Side-chain replacements in an antibody against a dedicator of cytokinesis protein

The target is a dedicator of cytokinesis TPR repeats region domain-containing protein from Euteleostomi, possibly a single domain of it. Its site consists of two loops and the helices beside them.

Target sequence: MSRVVDLLGLLKWRSNTSLLQQNLRQLMKVEGGEVVKFLQDTLDALFNIMMENSDSDTFDTLVFDSLVFIIGLIADRKFQHFNPVLETYIRKHFSATLAYTKLTKVLKNYVENAEKLTEQLLKAMKALEYIFKFIVRSRVLFNQ

Starting antibody Fv: VH: QVQLQESGPGLVKPSETLSLTCTVSGFSLSDADLHWVRQAPGKGLEWLGVIPGVEETNYNTPFTSRLTISVDTSKNQFSLKLSSVTAADTAVYYCARLRFSSFDHWGQGTLVTVSS VL: EIVLTQSPDFQSVTPKEKVTITCRASQSVDTSLHWYQQKPDQSPKLLIKHASERASGIPSRFSGSGSGTDFTLTINSLEAEDAATYYCQQSYNQPLTFGQGTKLEIK

Computed backbone of the complex, before any changes:
Amino acid sequence: MSRVVDLLGLLKWRSNTSLLQQNLRQLMKVEGGEVVKFLQDTLDALFNIMMENSDSDTFDTLVFDSLVFIIGLIADRKFQHFNPVLETYIRKHFSATLAYTKLTKVLKNYVENAEKLTEQLLKAMKALEYIFKFIVRSRVLFNQ
Amino acid sequence: QVQLQESGPGLVKPSETLSLTCTVSGFSLSDADLHWVRQAPGKGLEWLGVIPGVEETNYNTPFTSRLTISVDTSKNQFSLKLSSVTAADTAVYYCARLRFSSFDHWGQGTLVTVSS
Amino acid sequence: EIVLTQSPDFQSVTPKEKVTITCRASQSVDTSLHWYQQKPDQSPKLLIKHASERASGIPSRFSGSGSGTDFTLTINSLEAEDAATYYCQQSYNQPLTFGQGTKLEIK
């Protein structure tokens, strides 16, 4: 069972990179109320991991799946009042200018391997509105 | 440029405490994931540990009672103490930076000999 | 603890030949396996990260492959400067562990 302590390890990922894969997997098991409490910090950590690590598809996939998990939480009626926080994050706080390259690559991989990755693709499709908002925002920032 | 440099006494008597310091440059110690690794003469690499975190195993199992790893950000120093040493602790000691789970930079290493 | 077993322990090799070194993990480490080269009296040097990604400045003759429990380091056309000991290392779980090493010598 994941706790606030497990989330703190992810938020301090630069000094805990030996545990990074574990912390990303544990994020998707953290109680939803705790995740949404630290929504901006968690999104910042995820995109910083993605931007600072160009060398591993494993972290890109884990980050992508973590984003899908977070978007799914906010789609739940229990947490839907956090939708304005996510919209504000994308508009005002998101700064990952090369995220579009990595997000599209993961999504392409899920589509190209749909027979083996059916569940992952279906989850991504349910989160697609916000995934594309991140992609578009990243592309706009890149072109500036 | 990232640099790591180990320092400390080359000779330590049995039953005493081995104490080493790693001085770093080219990156912020507060944002670094620094580890100690050792290598007995003619042997392989052995991970010793990382600064204690919130919950995880921070020291390799054989060393949990003898090892202390600490950081002093004001002095930009990363340190190791290994108590109650024996001849089996004779090794080259490395500090190394882990980044995205691999050791991308290593110090030059310092030989510590445990001998009467 | 995850044990990494390398094969072979030692290999004497002719220049220009292809060299293959294997690393087997006692349990799955996904792609969290890395390779290091250590020349005599030197610190280890990162060669391959995350099973297959060359580190900065590493010649293209070095390549890595594998996932799960079985991993391979390949040197496609051995050069004299490649005489060294090679170690695999897993980062899937702490304690971090290394293979026992594979020493390559030139015939």
């Amino acid at each position: 069972m994941s706790r606030v302590v497990d989330l703190l390890g992810l938020l301090k990922w630069r000094s805990n990179t030996s545990l990074l894969q574990q912390n990303l997997r544990q994020l998707m098991k953290v109680e939803g109320g705790e995740v949404v409490k630290f929504l901006q910090d968690t999104l910042d950590a995820l995109f910083n991991i993605m931007m600072e690590n160009s060398d591993s598809d494993t972290f890109d996939t884990l980050v992508f799946d973590s984003l899908v998990f977070i978007i799914g939480l906010i789609a739940d009626r229990k947490f839907q009042h956090f939708n304005p926080v996510l919209e504000t994050y994308i508009r005002k706080h998101f700064s990952a200018t090369l995220a579009y390259t990595k997000l599209t690559k993961v999504l392409k991989n899920y589509v190209e391997n749909a027979e083996k990755l059916t569940e992952q693709l279906l989850k991504a499709m349910k989160a697609l509105e916000y995934i594309f908002k991140f992609i578009v925002r990243s592309r706009v920032l890149f072109n500036q | 440029q990232v640099q790591l440099q180990e320092s400390g006494p080359g000779l330590v008597k049995p039953s005493e405490t081995l104490s080493l310091t790693c001085t770093v440059s080219g990156f912020s110690l507060s944002d670094a994931d620094l580890h100690w690794v050792r290598q007995a003469p003619g042997k392989g690499l052995e991970w010793l540990g990382v600064i204690p975190g919130v919950e995880e195993t921070n020291y390799n199992t054989p060393f949990t009672s003898r090892l202390t790893i600490s950081v002093d950000t004001s002095k930009n120093q990363f340190s190791l103490k290994l108590s109650s040493v024996t001849a089996a602790d004779t090794a080259v000691y490395y500090c190394a930076r882990l980044r995205f789970s691999s050791f991308d930079h290593w110090g030059q290493g310092t030989l510590v000999t445990v001998s009467s | 603890e995850i044990v990494l077993t390398q094969s072979p322990d030692f290999q004497s090799v002719t220049p220009k030949e292809k060299v293959t070194i294997t690393c087997r993990a006692s349990q799955s480490v996904d792609t969290s396996l890395h390779w290091y080269q250590q020349k005599p009296d030197q610190s280890p040097k990162l060669l391959i990260k995350h099973a297959s990604e060359r580190a900065s400045g590493i010649p293209s003759r070095f390549s890595g492959s594998g996932s799960g429990t079985d991993f391979t380091l390949t040197i496609n056309s051995l050069e004299a400067e490649d005489a060294a000991t090679y170690y695999c290392q897993q980062s899937y779980n702490q304690p971090l562990t290394f293979g026992q090493g594979t020493k390559l010598e030139i015939k």

Every structure and outcome here comes from computation, and no affinity has been measured. Numbering runs sequentially along each chain. Antibody residues are marked heavy or light, and the rest belong to the target, whose site loops span W13 to L19 and N53 to S56. Each candidate is compared with the parent sequence, meaning the best design so far.

In the predictions, heavy A32→T with light T31→Q appears to compromise binding. Heavy A32 only grazes R14 and S15, and light T31 has no consistent partner. The candidate cannot be placed reliably on the target, so the contacts do not explain the decline. Neither replacement is kept.

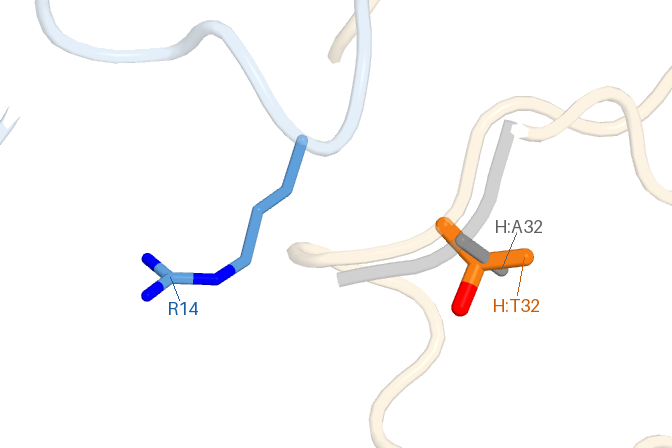
Heavy A32→T near target R14, with the old side chain gray, the new one orange and the target blue. Each close-up shows one of several predicted models, with close polar atoms joined by dashes; the discussion ignores those that don't recur across predictions.

Binding is evaluated for heavy L98→I, which is predicted to help. The leucine rests against S18, whereas the isoleucine packs against both T17 and S18 and hydrogen-bonds to T17 through its backbone. Heavy S101 also gains a backbone-to-backbone bond with T17, while heavy D33 trades a bond to the T17 side chain for one to S18. Branching closer to the main chain may fit this loop more snugly. This candidate becomes the parent sequence.

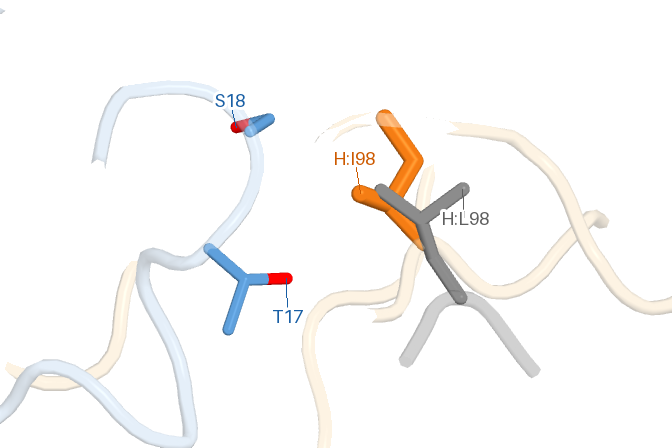
Heavy L98→I with target T17 and S18.

Let's talk about heavy F100→Y. It is predicted to hurt binding severely. The phenylalanine, in CDR-H3, lies among W13, L20, E52, N53 and F59, and its backbone bonds to T17. Tyrosine adds only a hydroxyl, yet no dependable model of the complex emerges. This largely nonpolar pocket may lack the room or a bonding partner for that group. The phenylalanine stays.

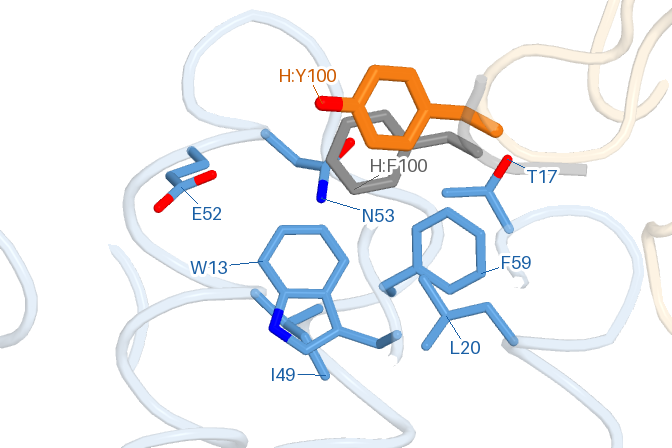
Heavy F100→Y among target W13, L20, E52, N53 and F59.

As modelled, heavy G53→Q with light D30→E appears to boost binding. Like the glycine, heavy Q53 only brushes S15 and N16. Light E30 keeps the salt bridge to R25 and adds a hydrogen bond to Q21, plausibly through its longer reach. Elsewhere, heavy D33 regains its bond to T17 and heavy F100 meets I49. The benefit cannot be assigned to either replacement alone, and both enter the parent sequence.

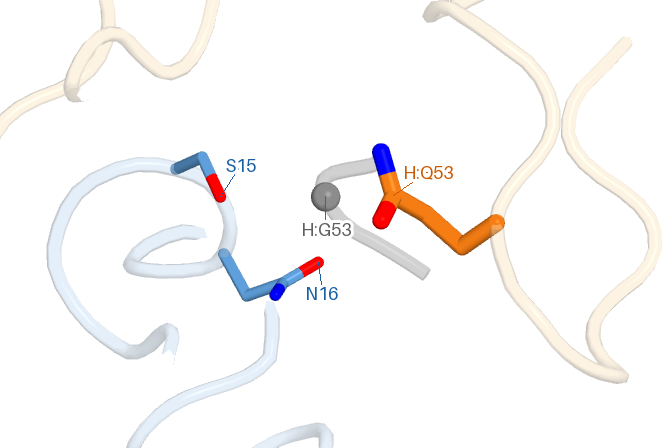
Heavy G53→Q near target S15 and N16, with the old binder laid onto the new pose.

Binding is evaluated for light Q94→F, which is expected to strengthen it. The glutamine lies against L19, while the phenylalanine covers both S18 and L19. An aromatic ring probably suits the leucine's hydrocarbon surface better than a polar amide does. Heavy H35 and heavy S101 also gain hydrogen bonds to S18, although light E30 lets go of Q21 and heavy F100 of I49. The replacement is carried forward.

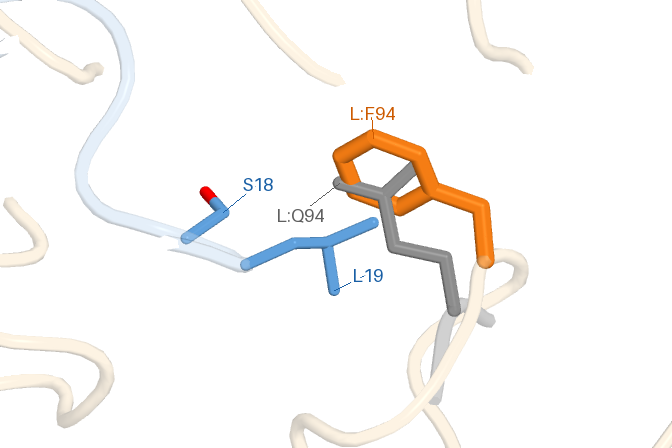
Light Q94→F with target S18 and L19.

Let's consider heavy E56→R with heavy F100→I. The pair hurts predicted binding. Heavy E56 scarcely reaches V5, and the arginine finds no lasting contact. Heavy I100 retains N53, F59 and the backbone bond to T17, but gives up W13, L20 and E52. An underfilled pocket is a likely cause, though the charge reversal may also matter. The parent sequence is unchanged.

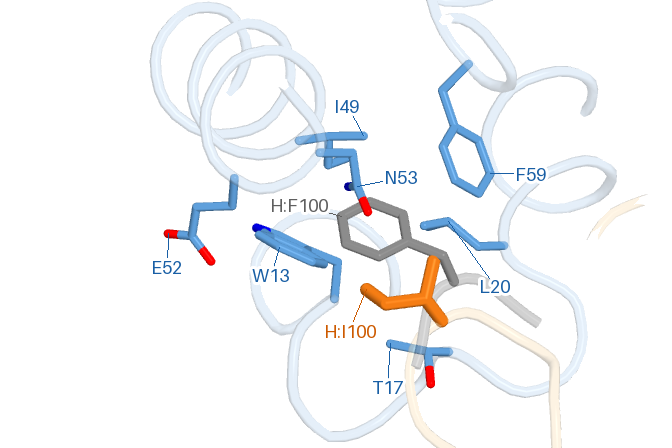
Heavy F100→I among target W13, L20, E52, N53 and F59.

By the calculations, heavy S101→T with light S52→T appears to boost binding. Heavy S101 uses its hydroxyl to bond to the backbone of T17 and S18. The threonine loses those bonds, keeps the main-chain link to T17, and nestles against S18, L19, L20 and F59. Heavy F100 recovers I49, and the backbones of light S91 and light Y92 bond to Q21 and Q22, respectively. Light position 52 has no stable contact either way, so the added methyl at heavy 101 is the likelier explanation, but it is not tested alone. Both replacements join the parent sequence.

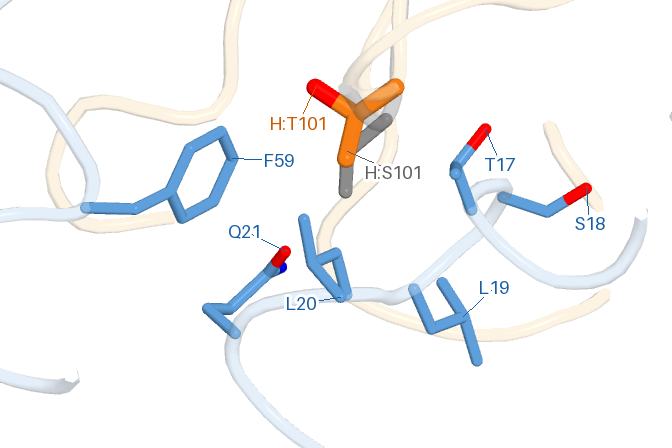
Heavy S101→T with target T17 through Q21 and F59.

Binding is evaluated for heavy S30→T with heavy D31→W, which is predicted to weaken it greatly. Heavy position 30 skims S15 before and after, and the tryptophan lies against R14 as the aspartate does. However, heavy D33 and heavy Q53 lose contacts with S15, and heavy V54 loses L8. The bulky ring may displace its neighbours, and it removes a negative charge beside an arginine, but the two replacements cannot be separated. Both are dropped.

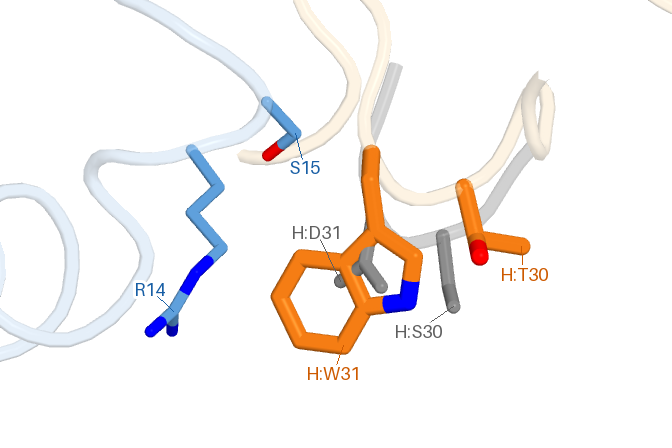
Heavy D31→W and heavy S30→T with target R14 and S15.

Let's turn to heavy R99→K with light S91→H. Together they sharply reduce predicted binding. Heavy R99 forms a salt bridge with E52, whereas the shorter lysine merely grazes T17, so keeping the charge does not keep the bridge. Light H91 exchanges a backbone bond to Q21 for packing and a hydrogen bond at S18, while heavy T101 loses its hold on T17, S18 and L19. The missing bridge, crowding by histidine, or both could be responsible. The parent sequence stands.

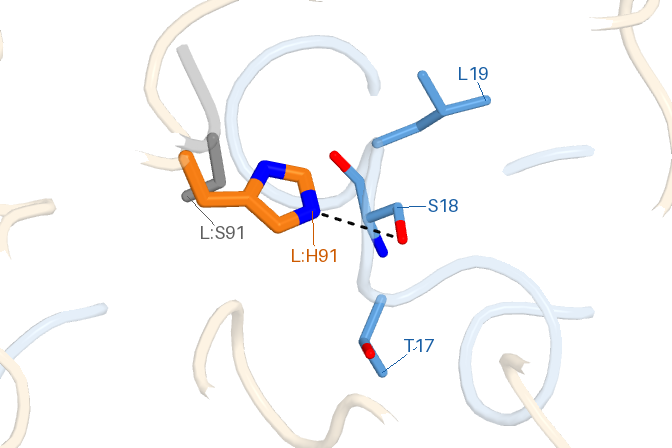
Light S91→H with target T17, S18 and L19.

In the model, heavy I98→Y with heavy F100→N appears to compromise binding badly. The tyrosine still touches S18, but the asparagine leaves the phenylalanine's pocket for S56 and T58. The whole antibody shifts, shedding contacts with L8, R14 and S15 as light Y92 moves onto R25. A small polar residue probably cannot anchor the pocket, and the tyrosine's bulk may contribute. Neither is retained.

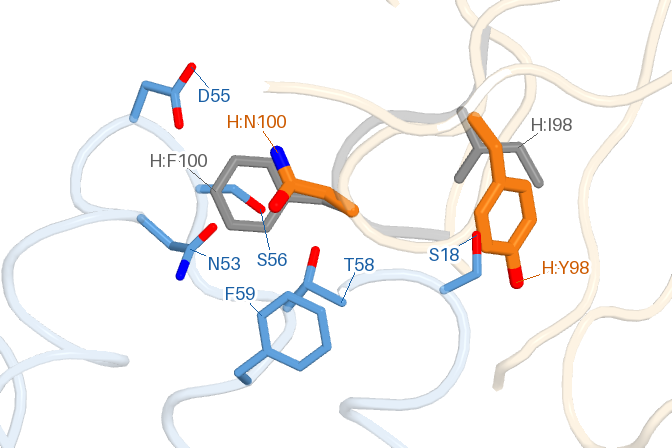
Heavy F100→N and heavy I98→Y near target S18, N53, S56, T58 and F59, with the old binder laid onto the new pose.

Binding is evaluated for heavy D33→E with light E30→W, which is expected to hurt it. Heavy D33 bonds to both the backbone and side chains of T17 and S18. Glutamate preserves much of this and reaches N16, but misses the T17 side chain. Light W30 leans on Q21 and forfeits the salt bridge to R25, while heavy T101 loses L19 and F59. The lost charge pair or the longer acid's altered fit may explain the result. Both replacements are set aside.

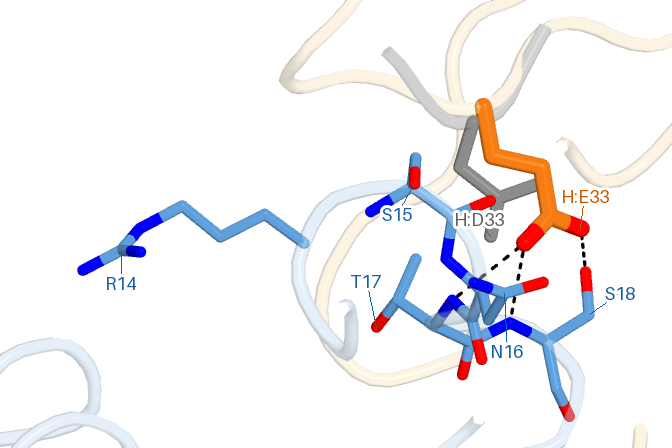
Heavy D33→E with target R14 through S18.

Let's talk about heavy I98→S. It causes a large drop in predicted binding. The isoleucine sits against S18, while the serine candidate yields no trustworthy structure to compare. The position may need nonpolar bulk to support CDR-H3 against the target loop. The parent sequence keeps isoleucine.

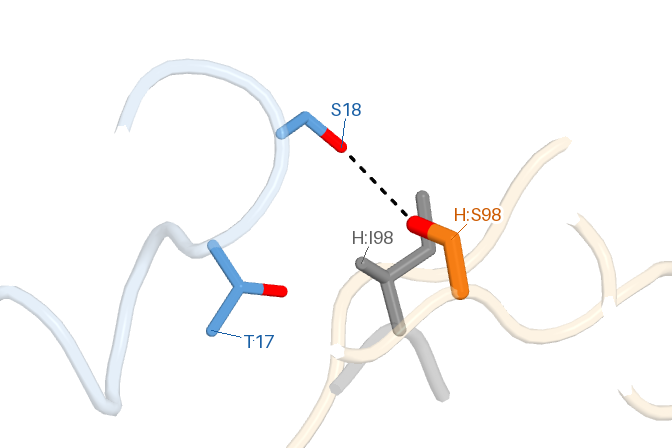
Heavy I98→S with target T17 and S18.

As computed, heavy F100→L appears to compromise binding severely. Leucine holds on to W13, N53, F59 and the backbone bond to T17, but no longer reaches L20, I49 or E52. Light S91 also loses its bond to Q21. This single replacement suggests that hydrophobicity is not enough, and that the pocket prefers the breadth of a flat ring. The leucine is not adopted.

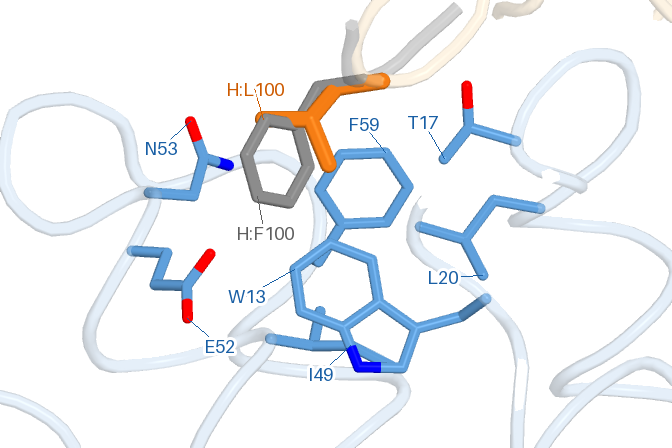
Heavy F100→L among target W13, L20, I49, E52, N53 and F59.

Binding is evaluated for heavy F100→H with light N93→I, which is predicted to leave it far weaker. The histidine packs against N53 and hydrogen-bonds to it, but loses the rest of the pocket, and the bridge from heavy R99 to E52 breaks. Light position 93 stays at the fringe of L19 with either residue. A smaller, more polar ring seems a poor substitute for phenylalanine, although the light replacement may share the blame. The parent sequence remains as it is.

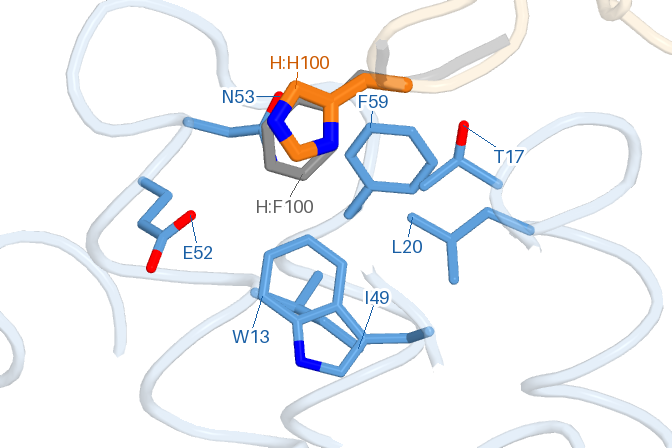
Heavy F100→H among target W13, L20, I49, E52, N53 and F59.

The best design overall carries heavy G53→Q, L98→I and S101→T, together with light D30→E, S52→T and Q94→F. Its predicted binding is far better than that of the start, and its interface is modelled with confidence.

Final sequence: VH: QVQLQESGPGLVKPSETLSLTCTVSGFSLSDADLHWVRQAPGKGLEWLGVIPQVEETNYNTPFTSRLTISVDTSKNQFSLKLSSVTAADTAVYYCARIRFTSFDHWGQGTLVTVSS VL: EIVLTQSPDFQSVTPKEKVTITCRASQSVETSLHWYQQKPDQSPKLLIKHATERASGIPSRFSGSGSGTDFTLTINSLEAEDAATYYCQQSYNFPLTFGQGTKLEIK

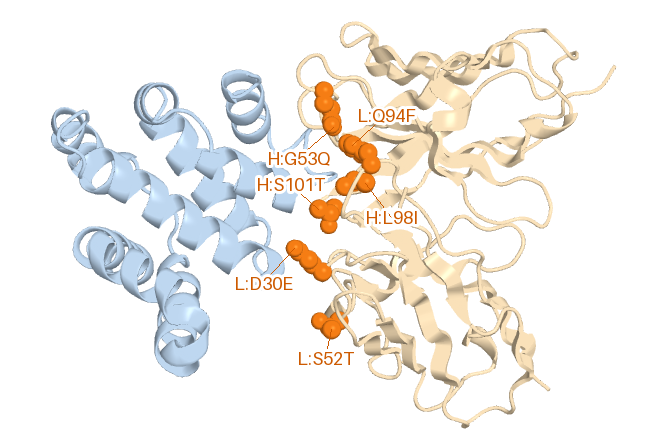
The whole final complex, with the target pale blue, the antibody pale orange and the side chains that differ from the start as orange spheres.

The predictions favor, above all, phenylalanine at heavy 100, filling the pocket of W13, L20, I49, E52, N53 and F59. Around the T17 to L19 stretch they favor close packing, from isoleucine at heavy 98, phenylalanine at light 94 and probably threonine at heavy 101, alongside hydrogen bonds from aspartate at heavy 33. The preferred design also pairs charges: heavy R99 with E52, light E30 with R25, and light K49, which is never varied, with D55.

The predictions argue most clearly against tyrosine or leucine at heavy 100 and serine at heavy 98. With less certainty, because the evidence comes from paired replacements, they also discourage isoleucine, asparagine or histidine at heavy 100, bulky rings at heavy 31, heavy 98 or light 91, a longer acid at heavy 33, and changes that sacrifice the salt bridges to E52 or R25.